The target was an RNA 2'-phosphotransferase from an unclassified Caudoviricetes virus, possibly a single domain of the protein. Its binding site combined a helical surface with neighboring strands, and the binder was a 118-residue nanobody (VHH). No experimental measurements were used, so all structures and binding effects are computational predictions.

Target sequence: MKLYHATDFDNLGKILAEGLKPSAGVIYLAESYEKALAFLSLRNVDTIVVLELEVDIEKCTESFDHNEKMFCSLFHFDTCRAWTYDKTIEVDDIDFSKARKYDRK

Starting nanobody sequence: QVQLVETGGGLVQAGGSLRLSCATSGFAVRGNIVGWYRQAPGKERELVASITSRGSLRYADSVKGRFTISRDNAKNTISLEMNSLKPDDTAVYYCNIIIREEPVQVNWGQGTQVTVSS

Modelled complex:
């Protein structure tokens, strides 16, 4: 299943070196590029990159750490589900040509 | 066309020094993530040192205090000054850039051999 992870552009060096590692035990994954972007958009990050990741949804746990109804209302989404993944996604499993960049104005 | 060319590798005795240089073309080094990686035979490639787009420095623990990464935006070069070299530093060293574009571009040099003798 294709899921999406938003991160600071400046984290890509670490990701290229070590893969995408869990932070505080998990990697947070969203339904789409736009929804991943929304989760990070409240942080003071100048350039956000959203990675498209192929993951086995059976190995993920749905997260309820966020206020889904608030995100759907604020960003006009029908759904805003999130998952956690507790293992490293290796560099070879990341297609950087699918990564999208979003600059903050 | 983005190109990265490493120079400055070679054979050096333990305790010696080398300076690697990476000449870049087709893009500016300013505002991008740049770094040096290395790979020894039979091992995975590892980060040695990097500079973020905002200028923050990162070093592998094994090289802290011995290696210094720098960039020269006017010359479009990335350098790695290596001091107090150890046999364990023996590897092929690669220059890398992550270009802040749409889509994001990841580019590697072809590598330069560093060999540190006992």
């Amino acid at each position: 299943m294709k899921l999406y992870h938003a991160t600071d552009f400046d984290n890509l060096g670490k990701i290229l070196a070590e893969g995408l590692k869990p932070s505080a035990g998990v990697i947070y994954l969203a339904e789409s590029y736009e929804k991943a972007l929304a989760f990070l958009s409240l942080r003071n990050v100048d350039t956000i990159v959203v990675l498209e990741l192929e993951v086995d949804i059976e190995k993920c746990t749905e997260s309820f750490d966020h206020n889904e109804k608030m995100f759907c209302s604020l960003f006009h989404f029908d759904t805003c589900r999130a998952w956690t993944y507790d293992k490293t996604i290796e560099v070879d499993d990341i297609d950087f040509s699918k990564a999208r960049k979003y600059d903050r104005k | 066309q983005v190109q990265l060319v490493e120079t400055g590798g070679g054979l050096v005795q333990a305790g010696g020094s080398l300076r690697l240089s990476c000449a870049t073309s087709g893009f500016a080094v300013r505002g991008n993530i740049v770094g040096w990686y290395r790979q020894a035979p039979g091992k995975e490639r590892e980060l040695v040192a990097s500079i973020t787009s905002r200028g923050s420095l990162r070093y592998a623990d094994s090289v802290k205090g011995r290696f210094t990464i720098s960039r020269d935006n006017a010359k479009n070069t990335i350098s790695l000054e290596m001091n107090s070299l150890k046999p364990d530093d023996t590897a092929v060293y690669y220059c890398n850039i992550i270009i802040r574009e749409e889509p994001v571009q990841v580019n590697w040099g072809q590598g330069t051999q560093v060999t540190v003798s006992s």

Residues are numbered sequentially along each chain, not by an antibody scheme. The target's helices presented a hydrophobic patch (F9, L12, L16, F96) bordered by D10, G13 and K14, while its strands contributed T47, V49, R100, K101 and D103. The nanobody's CDR1 and CDR2 met target F9 and D10, its CDR3 lay across the patch and strands, and its framework residues Y37 and W108 rested on target L16. Each design was made from, and compared with, the current lead, initially the starting nanobody.

## Design 1: I33K and S53Y

Binder I33 (CDR1) packed against target F9 and D10, and binder S53 (CDR2) touched F9 and hydrogen-bonded to D10. With I33K and S53Y, the modelled interface deteriorated sharply, and no reliable pose emerged. A charge beside the phenyl ring or excess bulk at the hydrogen-bonding position could have been responsible.

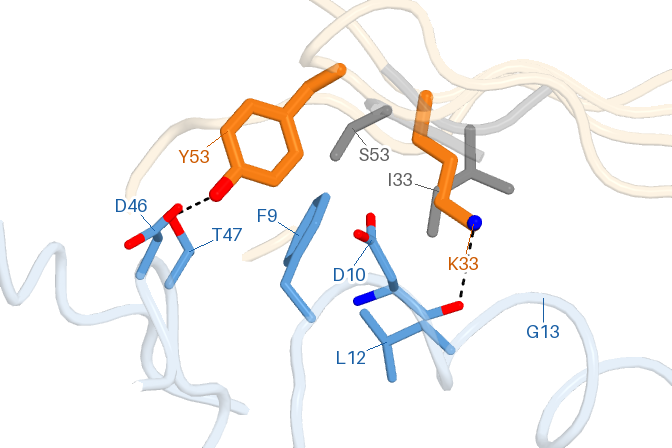
Binder replacements I33K and S53Y near target F9 and D10, with old side chains gray, new ones orange and target residues blue. Each close-up shows one of several predicted models, with close polar atoms joined by dashes; the text counts only contacts that most of the models share.

## Design 2: T52N and E101D

Binder T52 (CDR2) lay against target D10, whereas binder E101 (CDR3) only grazed target K101. Together, T52N and E101D were predicted to be beneficial, and this design became the current lead. Both new residues kept the same partners, so the contacts did not explain the gain.

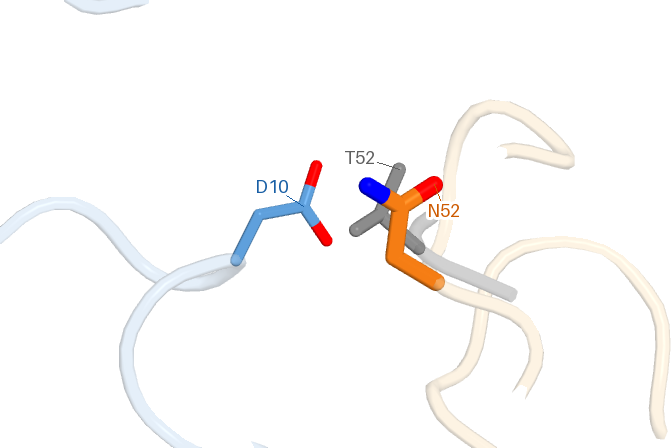
Binder replacement T52N beside target D10.

## Design 3: G31T and S53R

G31T altered a CDR1 glycine at the edge of target F9, and S53R removed the serine bonded to target D10. The pair was predicted to impair binding severely, leaving the nanobody without a dependable placement. Although arginine complements aspartate in charge, it may have been too long here; losing glycine's backbone freedom could also have mattered.

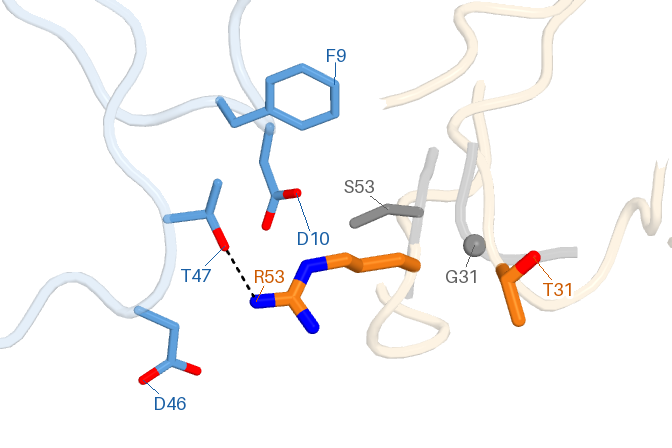
Binder replacements S53R and G31T near target F9, D10, D46 and T47.

## Design 4: I98L and P103K

In CDR3, binder I98 contacted target F9, L12 and L16, and binder P103 rested on target S97. The design carrying I98L and P103K was expected to be a much weaker binder, and its orientation was unresolved. Leucine branches differently from isoleucine and lysine lacks proline's rigidity, so either could have disturbed the loop.

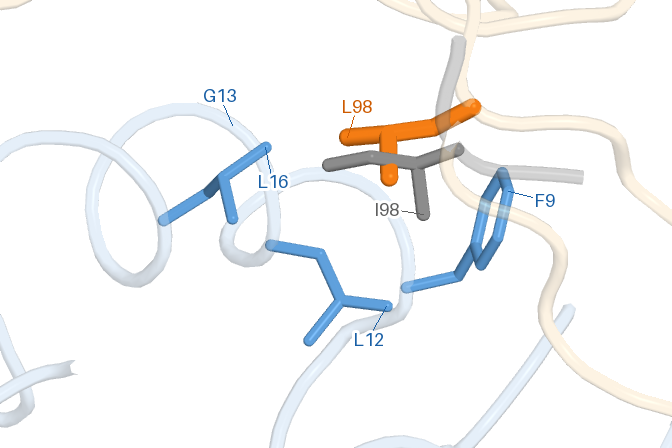
Binder replacement I98L facing target F9, L12, G13 and L16.

## Design 5: N52R and V106I

N52R lengthened a binder side chain touching target D10, while V106I enlarged a CDR3 residue seated on target L16 and F96. These replacements were predicted to destabilize the complex greatly. No trustworthy pose was available to show which one was poorly accommodated.

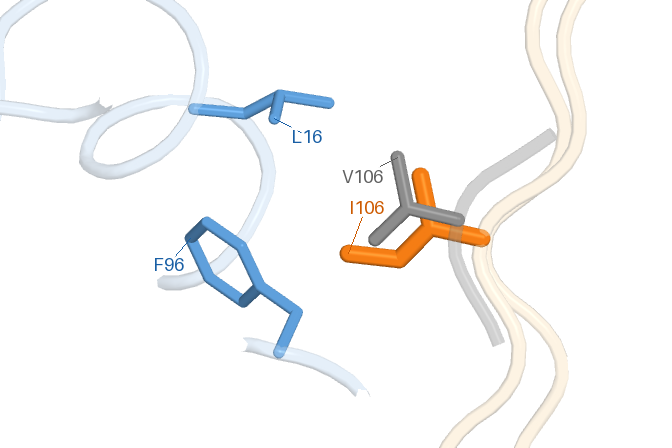
Binder replacement V106I beside target L16 and F96.

## Design 6: S53T and R58Y

Binder S53 hydrogen-bonded to target D10, and binder R58 (CDR2), initially paired with target E18, by now only brushed target K14. With S53T and R58Y the modelled interface improved, and both were carried into the current lead.

Binder T53 kept the hydrogen bonds and added packing against target D10, while binder Y58 lay on target K14. Binder Y37 regained a hydrogen bond to the target G13 backbone, and binder V104 shifted from target L12 and V49 toward F9. Threonine's extra methyl group may have tightened the fit, and tyrosine may have suited the neighboring lysine better than another positive charge, but neither was tested alone.

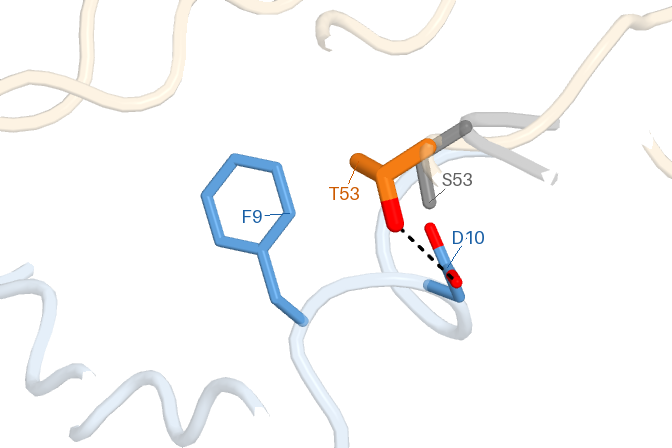
Binder replacement S53T beside target F9 and D10.

## Design 7: I98D

I98D placed a carboxylate where the binder's isoleucine had covered target F9, L12 and L16. It was predicted to be strongly deleterious, and no convincing complex formed. The likely cause was the cost of burying a charge among hydrophobic side chains that offered it no partner.

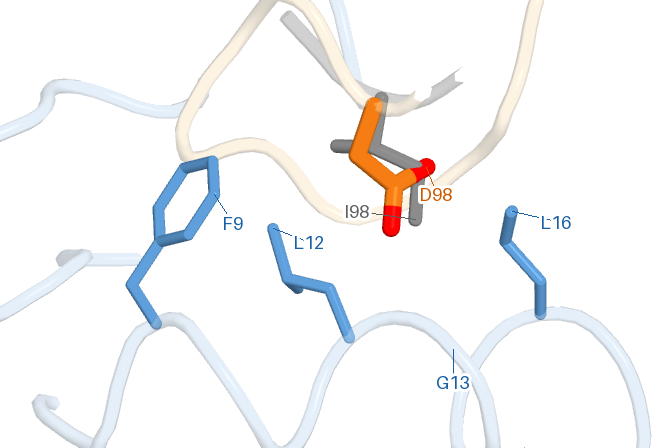
Binder replacement I98D, laid onto the earlier design's pose, near target F9, L12, G13 and L16.

## Design 8: V104S

Binder V104 (CDR3) packed on target F9 and A99 and made a backbone-to-backbone hydrogen bond with A99. V104S was predicted to impair binding. The serine touched target S97 instead, and binder E102 lost its bond to the target K101 backbone; a new salt bridge from binder D101 to that lysine did not compensate. Valine's nonpolar, beta-branched side chain probably helped hold CDR3 against the strand.

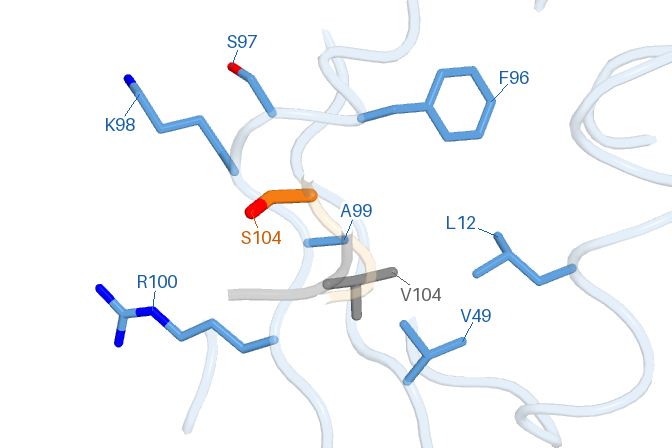
Binder replacement V104S near target F96, S97, A99 and R100.

## Design 9: I33N

I33N exchanged the binder isoleucine lying on target F9 and D10 for a polar amide. The result was expected to be a far weaker binder and could not be positioned reliably. As the only replacement, it suggested that this position needed nonpolar surface against the target's phenylalanine.

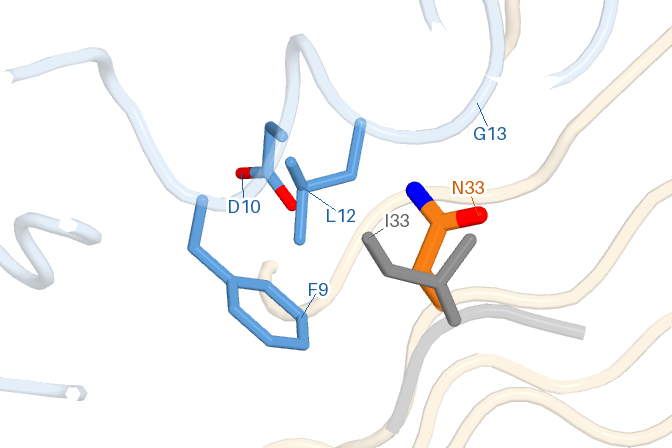
Binder replacement I33N near target F9, D10, L12 and G13.

## Design 10: Y58K and I98L

Y58K removed the binder ring resting on target K14, and I98L reshaped the side chain over target F9, L12 and L16. The modelled interface deteriorated markedly, with no well-defined binding mode. Repulsion between lysines was plausible, although leucine at position 98 had now appeared in two unfavorable pairs and was also suspect.

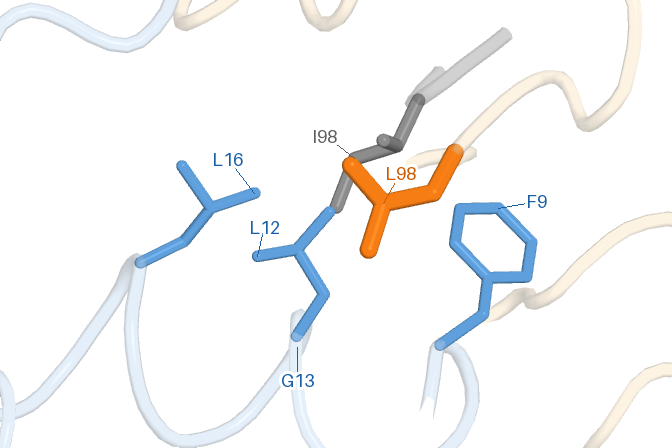
Binder replacement I98L opposite target F9, L12, G13 and L16.

## Design 11: I33M and R100D

Binder I33 touched target F9 and D10, while binder R100 (CDR3) packed along target F9, T47 and K101 and formed a salt bridge with target D103. Combining I33M with R100D was predicted to be highly deleterious.

The methionine kept isoleucine's partners, and the aspartate paired with target K101 but did not reach F9 or T47. Binder T53 also lost its hold on target D10. The new salt bridge apparently could not offset these losses, which could not be assigned to either replacement alone.

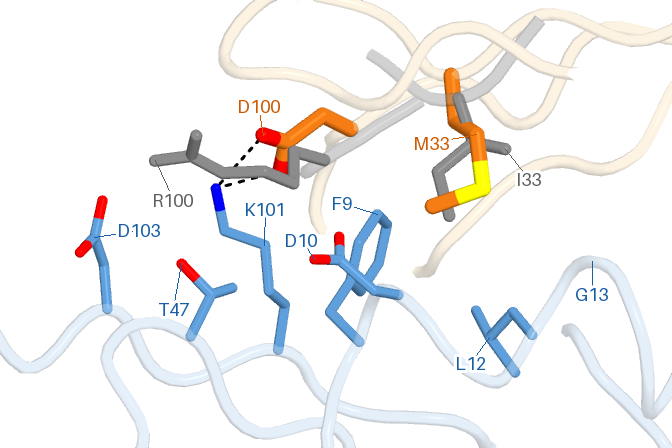
Binder replacements R100D and I33M near target F9, D10, T47, K101 and D103.

## Design 12: I33Y and V106W

I33Y and V106W introduced aromatic rings at binder positions contacting target F9 and D10, and target L16 and F96, respectively. They were predicted to destabilize the complex. The tyrosine touched target D10 and G13 but not F9, and the tryptophan kept valine's partners. Binder Y37 left target L16, and binder R100 and E102 lost contacts with target K101, suggesting that the added bulk displaced neighboring residues.

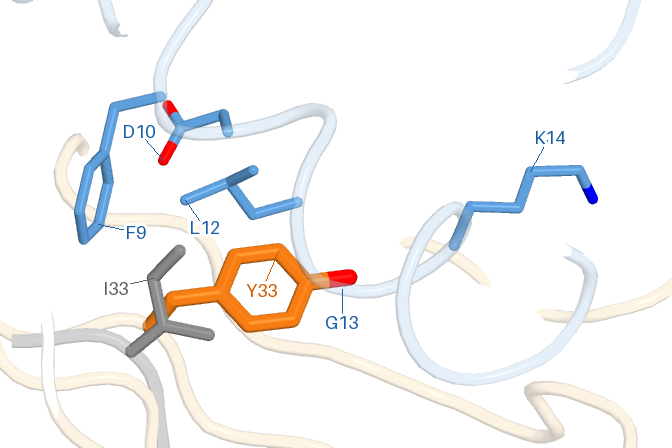
Binder replacement I33Y near target F9, D10, G13 and K14.

## Design 13: T53S and D101Y

T53S restored serine at the binder position bonded to target D10, and D101Y replaced a residue only marginally in contact with target K101. This design was expected to be a weaker binder. Serine kept the hydrogen bonds but lost the packing on target D10, and tyrosine merely grazed target D103. The result was consistent with a useful threonine methyl group, though CDR3 contacts with target K101 also changed.

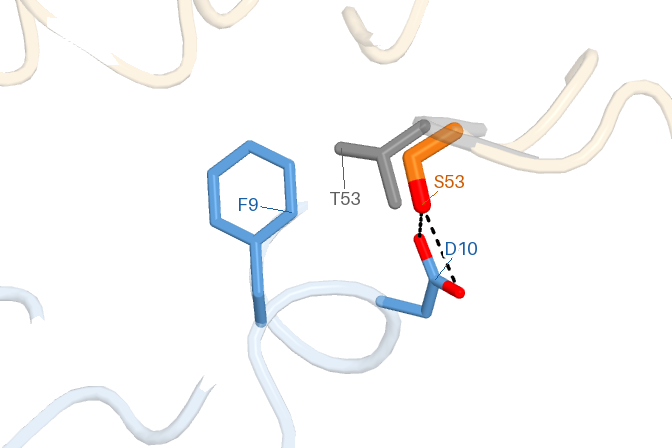
Binder replacement T53S beside target F9 and D10.

## Design 14: P103Y

Binder P103 made only glancing contact with target S97 and A99. P103Y was predicted to be deleterious. The tyrosine scarcely reached target A99, binder V104 came off target F9, and binder E102 switched to a backbone-to-backbone bond with target K101. Proline therefore seemed to contribute more by shaping CDR3 than by touching the target.

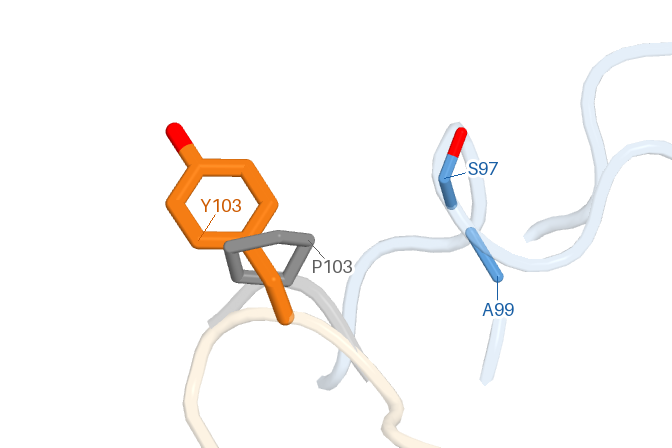
Binder replacement P103Y near target S97 and A99.

## Design 15: I33F

I33F put a phenyl ring in place of the binder isoleucine contacting target F9 and D10. It was predicted to be neutral, and the current lead was retained. The ring settled on target G13 instead, while binder R100 lost its packing on target K101. Covering the exposed helix surface at glycine may have balanced the lost contacts, in keeping with a preference for nonpolar residues here.

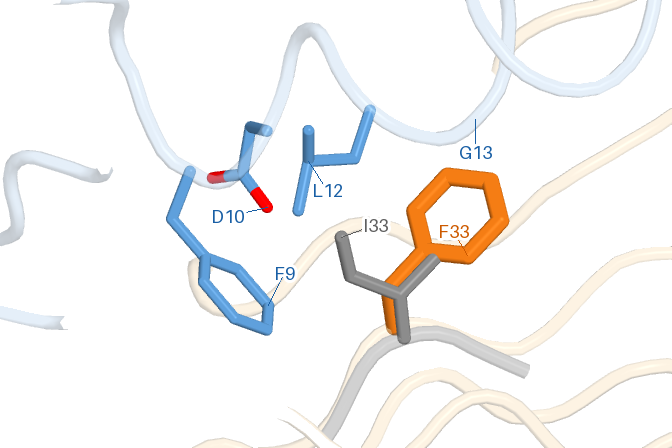
Binder replacement I33F near target F9, D10, L12 and G13.

## Design 16: I98F and R100Y

Binder I98 covered target F9, L12 and L16, and binder R100 extended past target F9, T47 and K101 to D103. I98F with R100Y was predicted to impair binding drastically, and the docking geometry became uncertain. Phenylalanine may have been too large for the isoleucine's place, and tyrosine could not reproduce arginine's salt bridge.

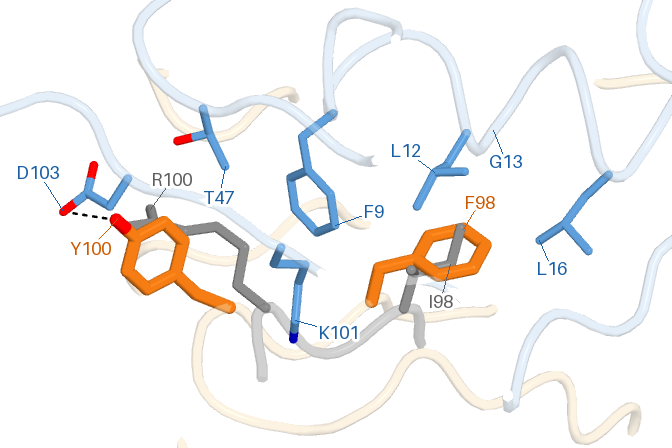
Binder replacements R100Y and I98F near target F9, L12, L16, T47, K101 and D103.

## Design 17: N52R and V106F

N52R changed the binder asparagine on target D10, and V106F changed the valine on target L16 and F96. The modelled interface deteriorated. Both residues kept their partners, but the arginine formed no salt bridge, binder R54 lost its own with target D10, and binder Y37 left target L16. Crowding at either position was possible. N52R had fared worse still alongside the smaller V106I, so size alone did not explain the outcomes.

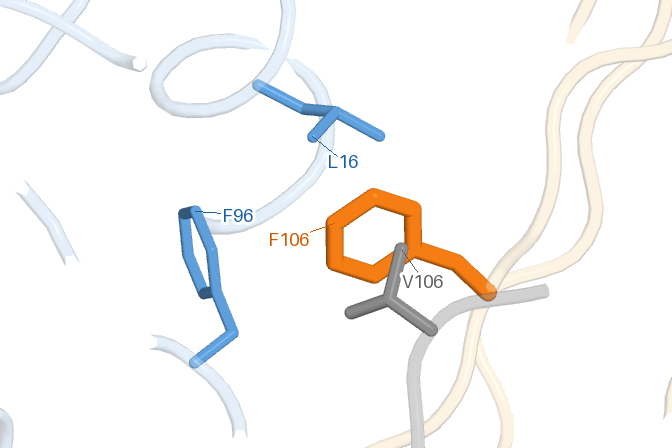
Binder replacement V106F beside target L16 and F96.

## Design 18: E102D

Binder E102 (CDR3) packed on target R100 and hydrogen-bonded to the target K101 backbone. Shortening it through E102D was predicted to stabilize the complex, and this design became the current lead. Aspartate preserved both interactions and added packing on target K101. The shorter side chain probably held the same negative charge more snugly against this basic strand.

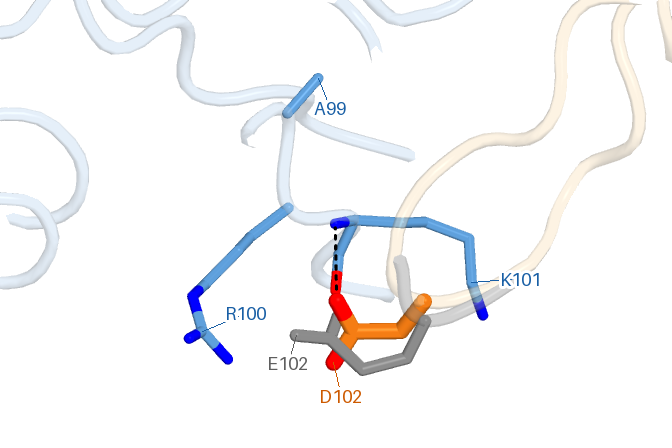
Binder replacement E102D near target A99, R100 and K101.

## Design 19: T53D and D102E

T53D replaced the binder threonine bonded to target D10, while D102E restored glutamate beside target R100 and K101. The design was expected to be a much weaker binder and yielded no credible pose. Because glutamate had been accommodated in the previous lead, T53D was the likely cause, presumably through repulsion from target D10.

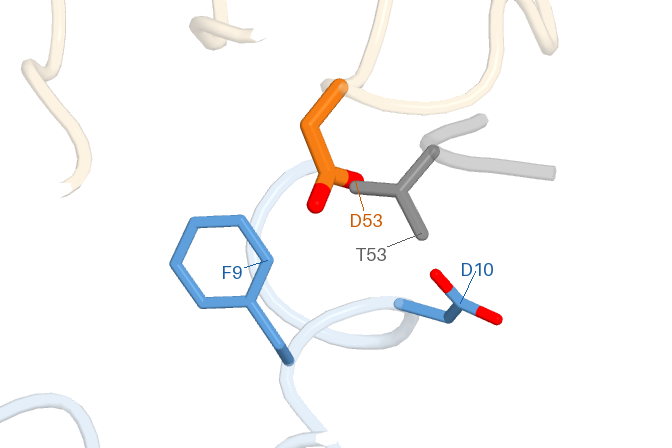
Binder replacement T53D beside target F9 and D10.

## The resulting nanobody

Design 18 was the best overall, carrying T52N, S53T, R58Y, E101D and E102D. Its interface was modelled with confidence, and it was expected to be a much stronger binder than the starting nanobody.

Final nanobody sequence: QVQLVETGGGLVQAGGSLRLSCATSGFAVRGNIVGWYRQAPGKERELVASINTRGSLYYADSVKGRFTISRDNAKNTISLEMNSLKPDDTAVYYCNIIIRDDPVQVNWGQGTQVTVSS

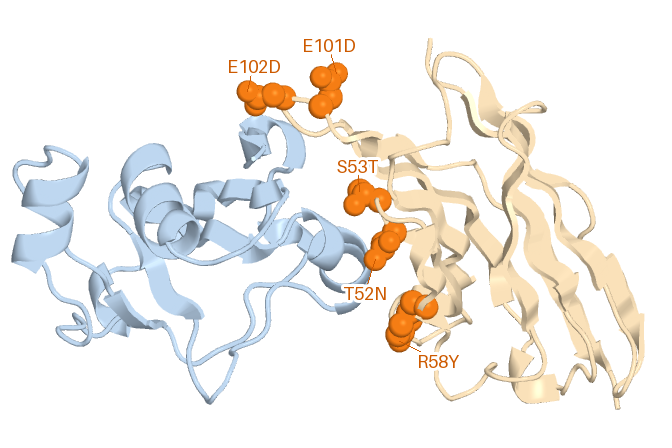
The whole final complex, with the target pale blue, the binder pale orange and side chains that differ from the start shown as orange spheres.

## What the predictions favored

On the target's hydrophobic patch, the predictions favored compact, branched side chains: binder I98 over F9, L12 and L16, V104 on F9 and A99, and V106 on L16 and F96. Binder position 33 accepted isoleucine or phenylalanine, and framework Y37 and W108 helped cover target L16.

Around this core, the favored designs offered target D10 an asparagine at binder position 52 and a small hydroxyl-bearing residue, preferably threonine, at 53, with tyrosine at 58 against target K14. In CDR3, they kept a long arginine at 100 across target F9 and T47, a short acid at 102 against target R100 and K101, and proline at 103.

The predictions argued against polar residues at binder positions 33, 98 and 104, an acid at 53, and tyrosine at 103. Larger residues at 52, 53 and 106, and leucine or phenylalanine at 98, were also disfavored, though only in paired replacements. The predicted gains came mostly with modest changes at the polar rim that left the hydrophobic core residues in place.